The target was a DUF2384 domain-containing protein from Pseudoalteromonas. Its site combined helices and loops and was approached by a 74-residue minibinder with two helices. All structures and effects on binding were computed, and none was tested experimentally.

Target sequence: MRTTNQNRGQNPDFIAVVTCGKLTIRSNPLAEIEIAQTGLTTAGLRAFANLMGWNMSDIAKATGTTERTLIRNKEKPLNKQISEHALEIARLSGVGVAYFDDVKRWSQWLDTPHMQFDNHPPRAMINTIRGRELIHRIITGLQYGFTA

Starting binder: SELDSWYEDAEEFLRLARENHPIVKAKVDAAAANGESGTPQGLFDQEHLRVIESHIAMFERILAKLYAKRAALQ

A model of the two together, with the target as the first chain:
């Protein structure tokens, strides 16, 4: 078998990261809905932020909450909305890293202004449904040979 | 400090991932004992176990680098 770390072992499964191994990118969608309803832990979000090179303010903004909320809920499940945002960003990041083949390059791309985002960094919009849809469309276009 | 935060992040992830590891391993082992490793569920649980182990190894490596960095600063 020719599966290498470059394909899977080097690139994180971000669903596994944010769920601390309870789920993977291949888990049943009903299991993902269930974990969003019961709530992710702050540990999973902090692990994700660690890999992305994001500080607590960055991950709080991306998931639609505040740094204070994340600190206060260290030992408690996060609410449904924050958990759903985190899972969606984790799934999107899997797509992004699959194209860039590197978490750092994915993170840098998110922080770099692009013409397709009206010269704003895509991360500024990642906390919105439309922003994540646009990011996904642009990355998917790059994967299939779409050029700017 | 930022270094201390990264220590805590890696350690907390590892603690939780190691709690989940035996749960998934038990499913894989049970499927093997019942001749069910090749079923869709058996294949899924094997992949799940591989992912947990890969991510434990990844965060162990992160933690080892942080320990080495801290030792070099002392």
């Amino acid at each position: 078998m020719r599966t290498t770390n470059q394909n899977r072992g080097q690139n994180p499964d971000f669903i596994a990261v944010v769920t601390c191994g309870k789920l993977t990118i291949r888990s049943n969608p009903l299991a993902e809905i269930e974990i969003a309803q019961t709530g992710l832990t702050t540990a999973g979000l902090r692990a994700f932020a660690n890999l992305m090179g994001w500080n607590m303010s960055d991950i709080a903004k991306a998931t639609g909450t505040t740094e204070r909320t994340l600190i206060r809920n260290k030992e408690k499940p996060l609410n449904k909305q924050i958990s759903e945002h985190a899972l969606e960003i984790a799934r999107l990041s899997g797509v992004g890293v699959a194209y860039f083949d590197d978490v750092k390059r994915w993170s840098q791309w998110l922080d770099t202004p692009h013409m397709q985002f009206d010269n704003h960094p895509p991360r500024a919009m990642i906390n919105t449904i439309r922003g994540r849809e646009l990011i996904h469309r642009i990355i998917t276009g790059l994967q299939y040979g779409f050029t700017a | 400090s930022e270094l201390d935060s990264w220590y805590e992040d890696a350690e907390e992830f590892l603690r939780l991932a190691r709690e989940n590891h035996p749960i998934v391993k038990a499913k894989v082992d049970a499927a093997a004992a019942n001749g069910e490793s090749g079923t869709p569920q058996g294949l899924f649980d094997q992949e799940h176990l591989r992912v947990i182990e890969s991510h434990i190894a990844m965060f162990e490596r992160i933690l080892a680098k942080l320990y080495a960095k801290r030792a070099a600063l002392q």

The first step gave the binder histidine in place of Trp6, tryptophan in place of Arg50, glutamine in place of Ser54 and isoleucine in place of Met58. Only Met58 had made substantial contact, with target Pro12 and Leu51. After these edits, the binder was predicted to bind more loosely. Ile58 only grazed target Leu51, suggesting that the branched side chain lacked methionine's reach. The starting binder remained the working design, which changed only when a variant improved on it.

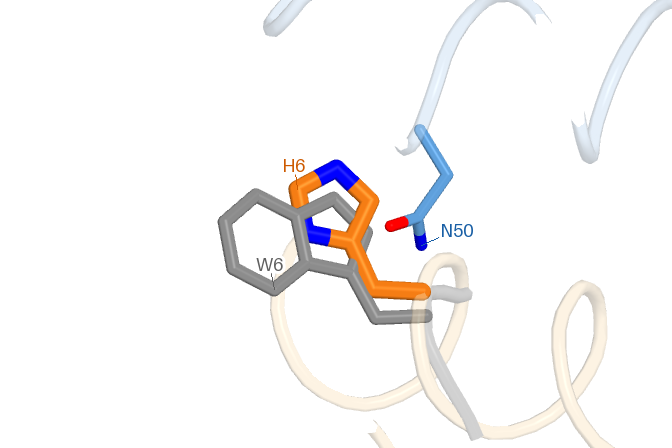
Histidine (orange) in place of Trp6 (gray), beside target Asn50 (blue). Only one of the repeated predictions is pictured each time, with dashes for its possible hydrogen bonds; the discussion ignores those that don't recur across predictions.

The second step put phenylalanine in place of Ala17, histidine in place of Asn20, aspartate in place of Glu47 and glutamine in place of Phe59. Asn20 had hydrogen-bonded to the backbone of target Cys20, and Phe59 had rested on target Ala47 and Leu51. Next to the working design, this variant was modeled to bind about equally well. Those contacts disappeared, perhaps offset by Phe17 covering target Ala16, Cys20 and Gly21 and by a salt bridge from Asp47 to target Arg26.

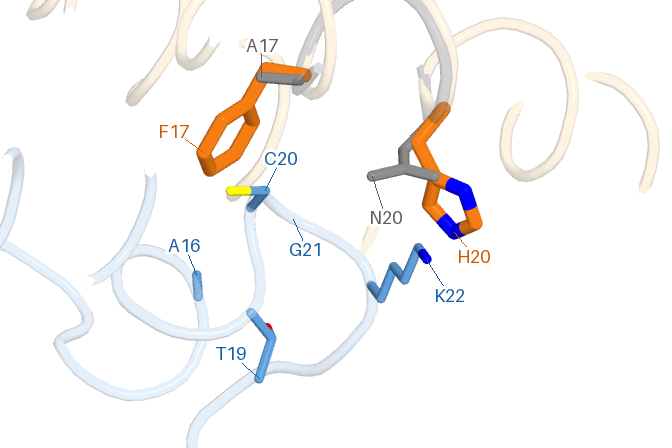
Histidine in place of Asn20 and phenylalanine in place of Ala17, near target Cys20 and Lys22.

Next came glutamate in place of Val51, which had touched target Asp13 and Thr24, and leucine in place of Met58. Predicted binding went down sharply. No reliable complex emerged, possibly because the glutamate was repelled by target Asp13.

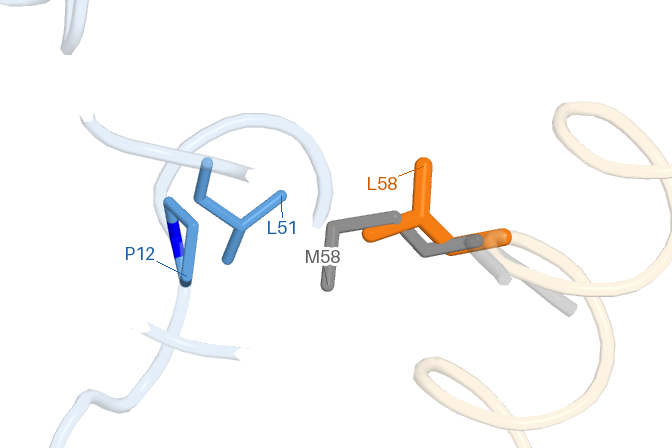
Leucine in place of Met58, overlaid on the earlier pose beside target Pro12 and Leu51.

The fourth step placed methionine in place of Glu12, serine in place of Asn20, lysine in place of Ile52 and glutamine in place of Ile62. Glu12 had met target Ala43, while Asn20 and Ile52 had both met target Gly21. Adding these edits was expected to make binding much weaker. The binder's position became uncertain, although burying lysine's charge was one plausible cost.

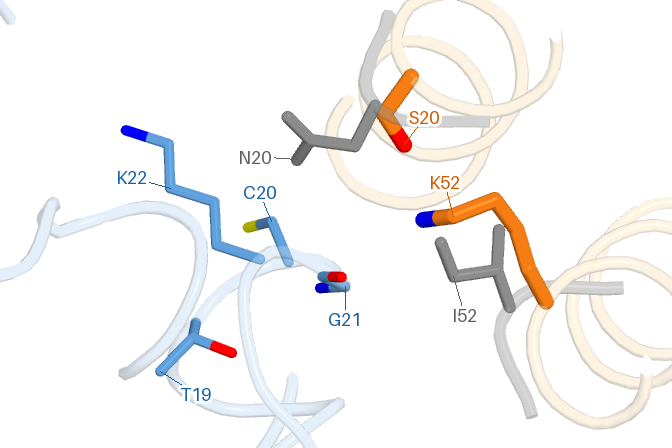
Serine in place of Asn20 and lysine in place of Ile52, overlaid near target Cys20 and Gly21.

The fifth step put glycine in place of Phe13, which had covered target Val17, Cys20 and Ala47, and methionine in place of Phe44, which had lain against target Arg26 and Ser27. Compared with the working design, the pair produced far looser computed binding. No dependable pose was found; glycine presumably left the nonpolar patch bare and destabilized the binder's helix.

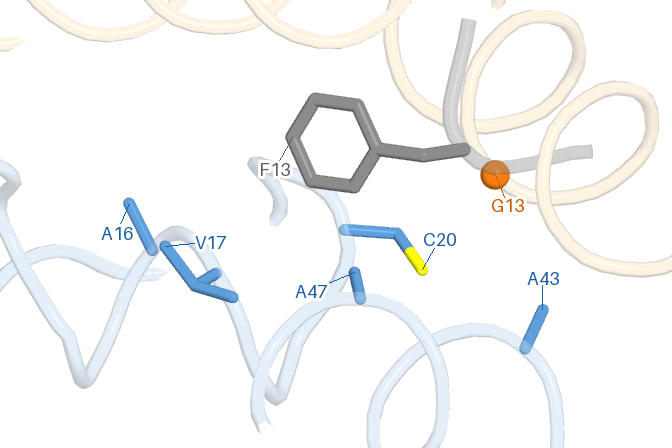
Glycine in place of Phe13, with target Val17, Cys20 and Ala47.

The sixth step combined isoleucine in place of Ala17, leucine in place of Phe44, arginine in place of Ile52 and glutamate in place of Phe59. The old residues had bordered target Cys20, Arg26, Gly21 and Leu51, respectively. After these edits, the binder was predicted to bind far more loosely. It could not be placed reliably, perhaps because two nonpolar contact residues had become charged.

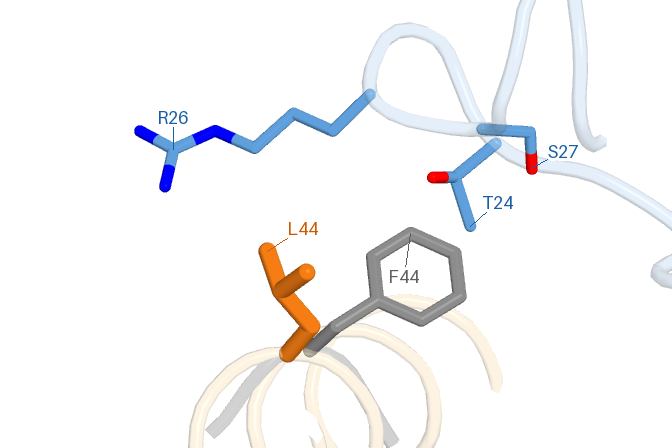
Leucine in place of Phe44, overlaid near target Arg26 and Ser27.

Then came alanine in place of Ser5, which had grazed target Arg46, and arginine in place of Met58. Next to the working design, this variant was modeled to bind much worse. Arg58 still touched target Pro12 and hydrogen-bonded to the backbone of target Gln10, but it left target Leu51, which probably favored a nonpolar partner.

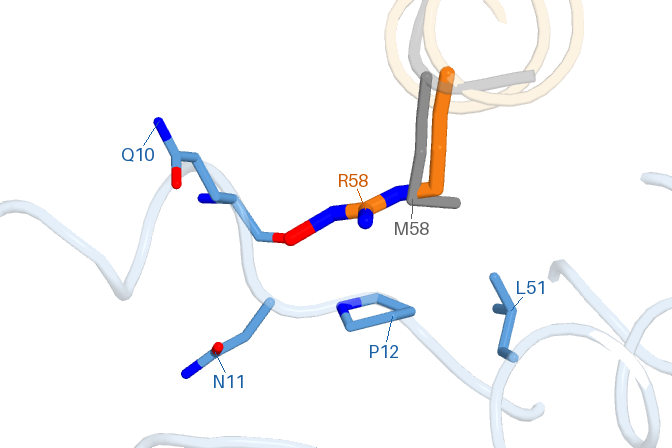
Arginine in place of Met58, with target Gln10, Pro12 and Leu51.

The eighth step introduced tyrosines in place of Glu8, Asp9 and Glu12, and glutamine in place of Phe44. Asp9 had formed a salt bridge with target Arg46, whereas Glu8 had no stable contact. Computed binding fell steeply. The lost charge pair may have contributed, but the pose was too uncertain to tell.

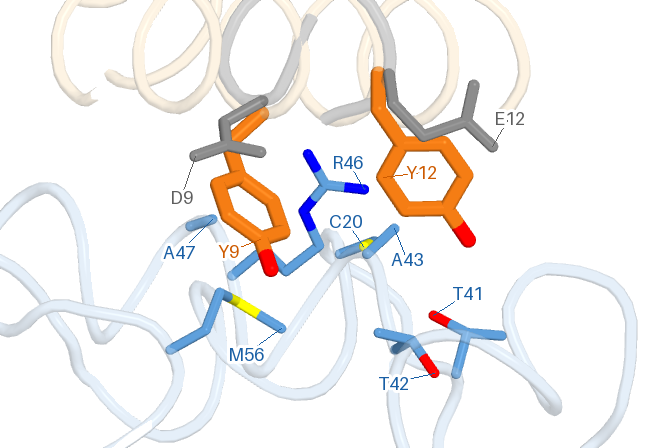
Tyrosines in place of Asp9 and Glu12, overlaid near target Ala43 and Arg46.

The ninth step put histidine in place of Glu47, which had brushed target Arg26, and isoleucine in place of His55, which had touched target Pro12 and Asp13 and hydrogen-bonded to the latter's backbone. Adding the pair was expected to make binding tighter, and both edits were carried forward. His47 lay against target Arg26 and hydrogen-bonded to target Thr24, Ile55 met target Ala16, and binder Asp9 gained a salt bridge to target Lys74. The new contacts apparently outweighed the lost ones, though neither edit was tested alone.

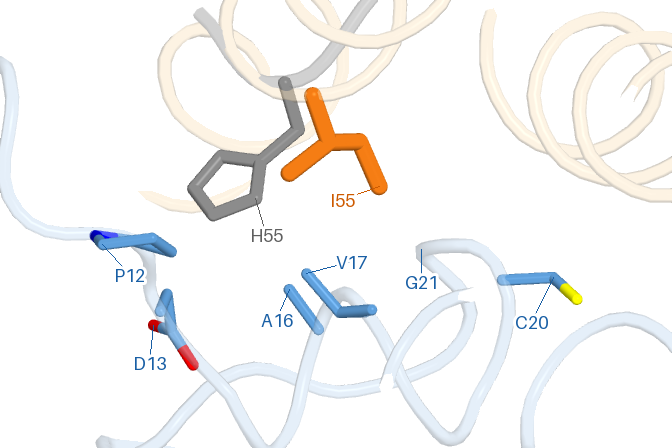
Isoleucine in place of His55, with target Pro12, Asp13 and Ala16.

The tenth step put glutamate in place of Trp6, isoleucine in place of Tyr7, leucine in place of Ala10 and histidine in place of Phe44. Trp6 had by then covered target Arg46, Ala47 and Asn50, while Tyr7 and Ala10 lacked stable contacts. Compared with the working design, these edits produced tighter predicted binding, and all four were kept. Glu6 hydrogen-bonded to target Asn50, Leu10 reached target Arg46 and Ala47, and binder Glu2 formed a salt bridge with that arginine. Acidic and nonpolar neighbors plausibly suited its charged tip and aliphatic stem.

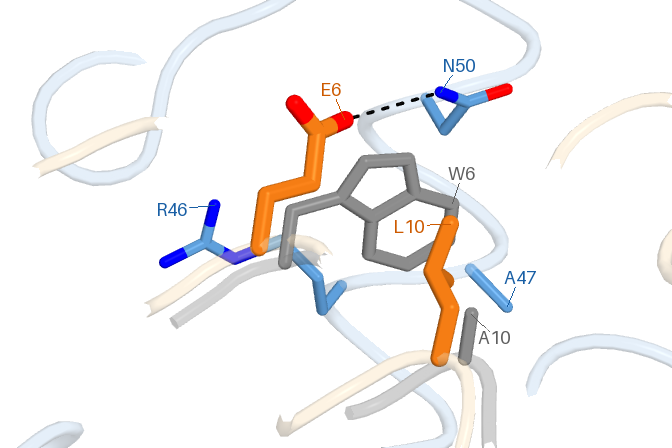
Glutamate in place of Trp6 and leucine in place of Ala10, with target Arg46, Ala47 and Asn50.

Next came aspartate in place of Ser5, phenylalanines in place of His44 and His47, and glutamine in place of the noncontacting Leu73. Ser5 had hydrogen-bonded to target Arg46, and both histidines had touched target Arg26. After these edits, the binder was predicted to bind much as before. The new rings also reached target Thr24, Ile25 and Ser27, perhaps balancing the lost hydrogen bond.

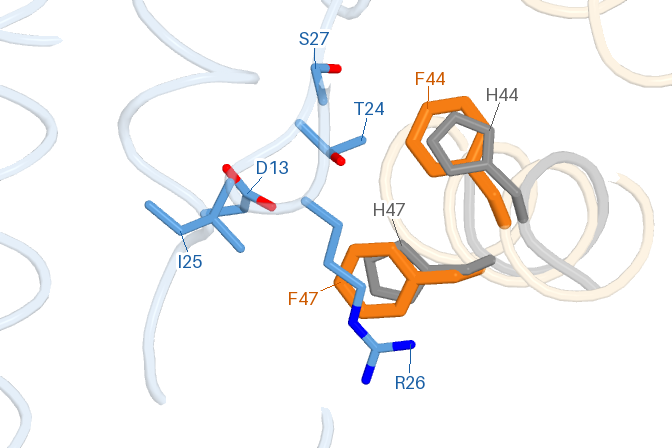
Phenylalanines in place of His44 and His47, with target Thr24 through Ser27.

The twelfth step revisited these partners of target Arg46 and Arg26, with asparagine in place of Ser5 and phenylalanine in place of His44. Next to the working design, the variant was modeled to bind about equally well. Asn5 lost the hydrogen bond and Phe44 added contact with target Ser27, so either ring seemed acceptable.

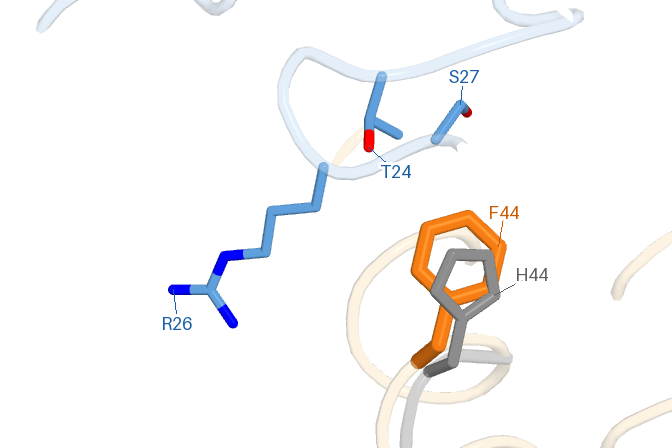
Phenylalanine in place of His44, with target Arg26 and Ser27.

The thirteenth step put glutamate in place of Ser5, isoleucine in place of Phe13, valine in place of Leu16 and tryptophan in place of His44. Phe13 and Leu16 had both rested on target Cys20. Predicted binding went down. Although Glu5 paired with target Arg46, Ile13 missed target Val17 and Ala43, and binder Asn20 lost its hydrogen bond. The smaller side chains probably covered this patch less well.

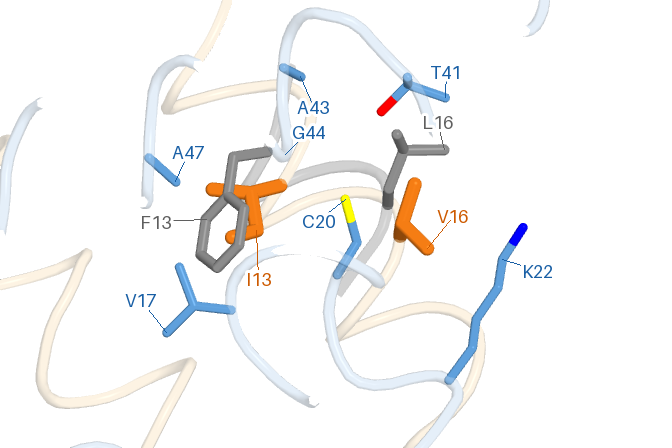
Isoleucine in place of Phe13 and valine in place of Leu16, with target Val17, Cys20 and Ala47.

The fourteenth step combined isoleucine in place of Glu6, lysine in place of Glu8, methionine in place of Leu10 and arginine in place of Ile55. Glu6 and Leu10 had touched target Arg46, and Ile55 had touched target Ala16. Adding these edits was expected to weaken binding greatly. No trustworthy pose resulted; a bulky charge may have fitted poorly against that alanine.

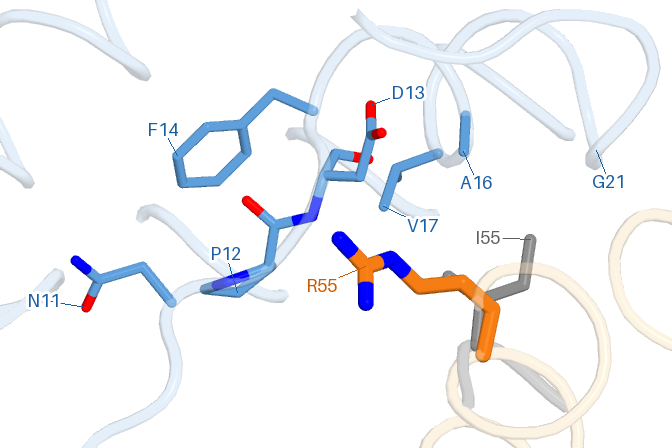
Arginine in place of Ile55, overlaid near target Ala16 and Val17.

Then came tryptophan in place of Leu16, tyrosine in place of His48, arginine in place of Val51 and methionine in place of Phe59. His48 had hydrogen-bonded to the backbone of target Gly21 and Lys22 and, like Val51, touched target Thr24. Compared with the working design, the set produced far looser computed binding. The complex was unresolved, possibly because larger side chains crowded this target loop.

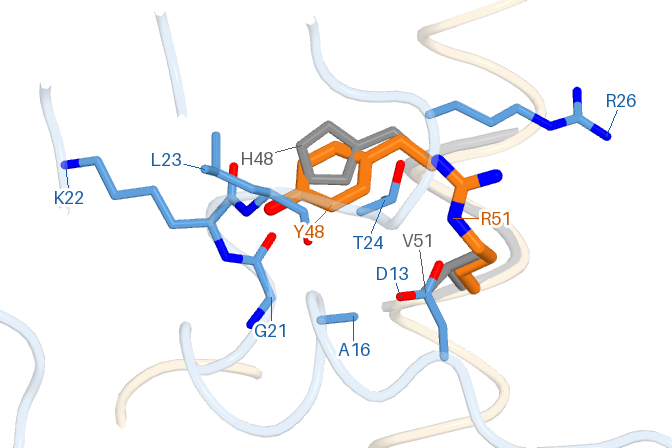
Arginine in place of Val51 and tyrosine in place of His48, overlaid near target Gly21 and Thr24.

The sixteenth step put methionine in place of Leu16, which had touched target Cys20 and Thr41, and serine in place of Leu66, which had skimmed target Asn50. After these edits, the binder was predicted to bind about as before. Met16 kept both contacts, suggesting that a similar nonpolar chain sufficed.

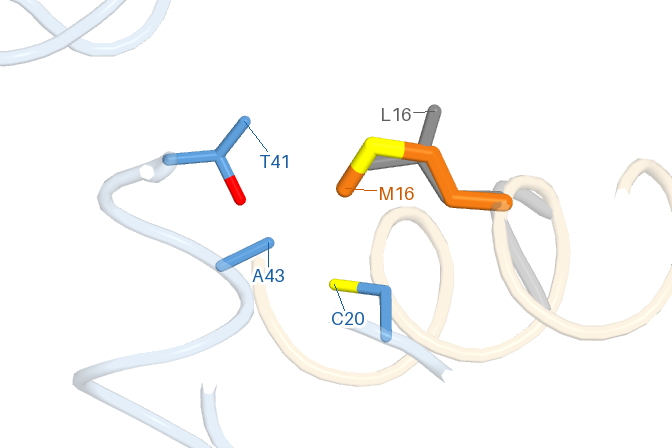
Methionine in place of Leu16, with target Cys20 and Thr41.

The seventeenth step paired phenylalanine in place of Leu16 with tyrosine in place of Phe59, which had covered target Val17, Ala47 and Leu51. Next to the working design, this variant was modeled to bind about equally well. Tyr59 preserved that packing, which probably mattered more than its added hydrogen bond to the backbone of target Ala47.

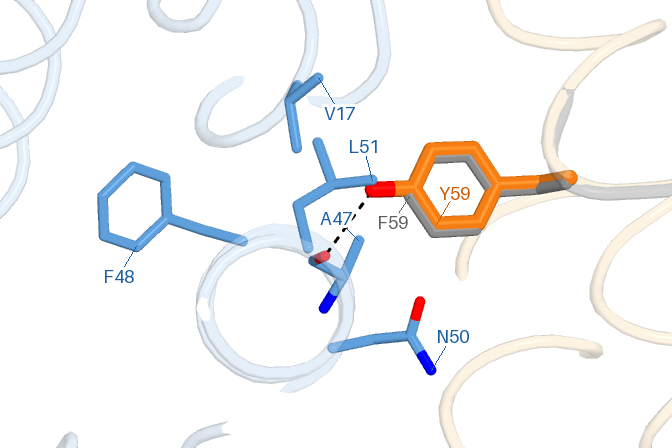
Tyrosine in place of Phe59, with target Val17, Ala47 and Leu51.

The eighteenth step put glutamate in place of Asp4, threonine in place of Pro22, tyrosine in place of His47 and lysine in place of Arg61. Only His47 had consistently touched the target, at Arg26. Predicted binding stayed roughly level. Tyr47 kept that contact and added target Thr24, suggesting tolerance for different rings.

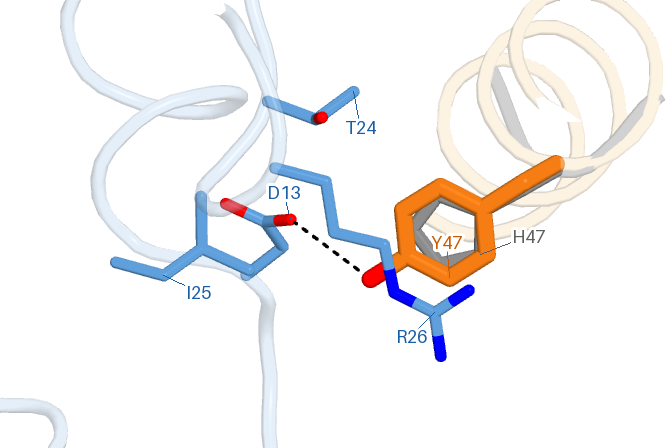
Tyrosine in place of His47, with target Thr24 and Arg26.

The best design carried the six edits of the ninth and tenth steps and was predicted to bind far better than the starting binder.

Final binder: SELDSEIEDLEEFLRLARENHPIVKAKVDAAAANGESGTPQGLHDQHHLRVIESIIAMFERILAKLYAKRAALQ

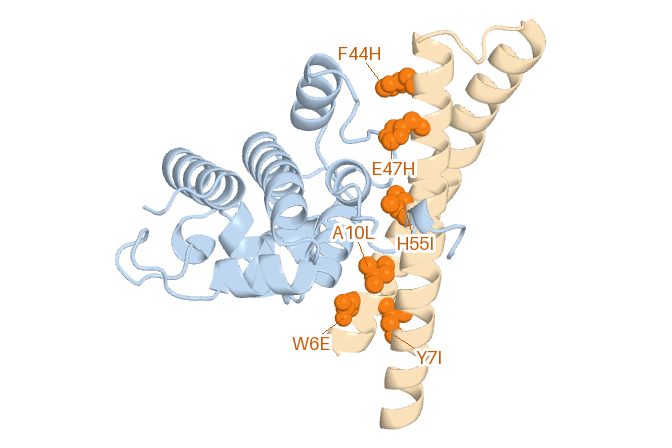
The final complex, with the target pale blue, the binder pale orange and side chains that differ from the start as orange spheres.

Overall, the predictions favored nonpolar cover for target Pro12, Ala16, Val17, Cys20, Ala47 and Leu51, supplied by binder Leu10, Phe13, Leu16, Ile55, Met58 and Phe59. They also favored acidic binder residues at positions 2, 6 and 9 around target Arg46, and rings at positions 44 and 47 against target Arg26. Binder Asn20 and His48 hydrogen-bonded to the target backbone from Cys20 to Lys22, alongside the binder's aliphatic Val51 and Ile52. Binder position 16 tolerated methionine or phenylalanine, and position 59 tolerated tyrosine. The predictions disfavored variants that shrank binder Phe13 or placed charges at binder positions 51, 52, 55, 58 or 59, although these preferences were all inferred from edits made in combination.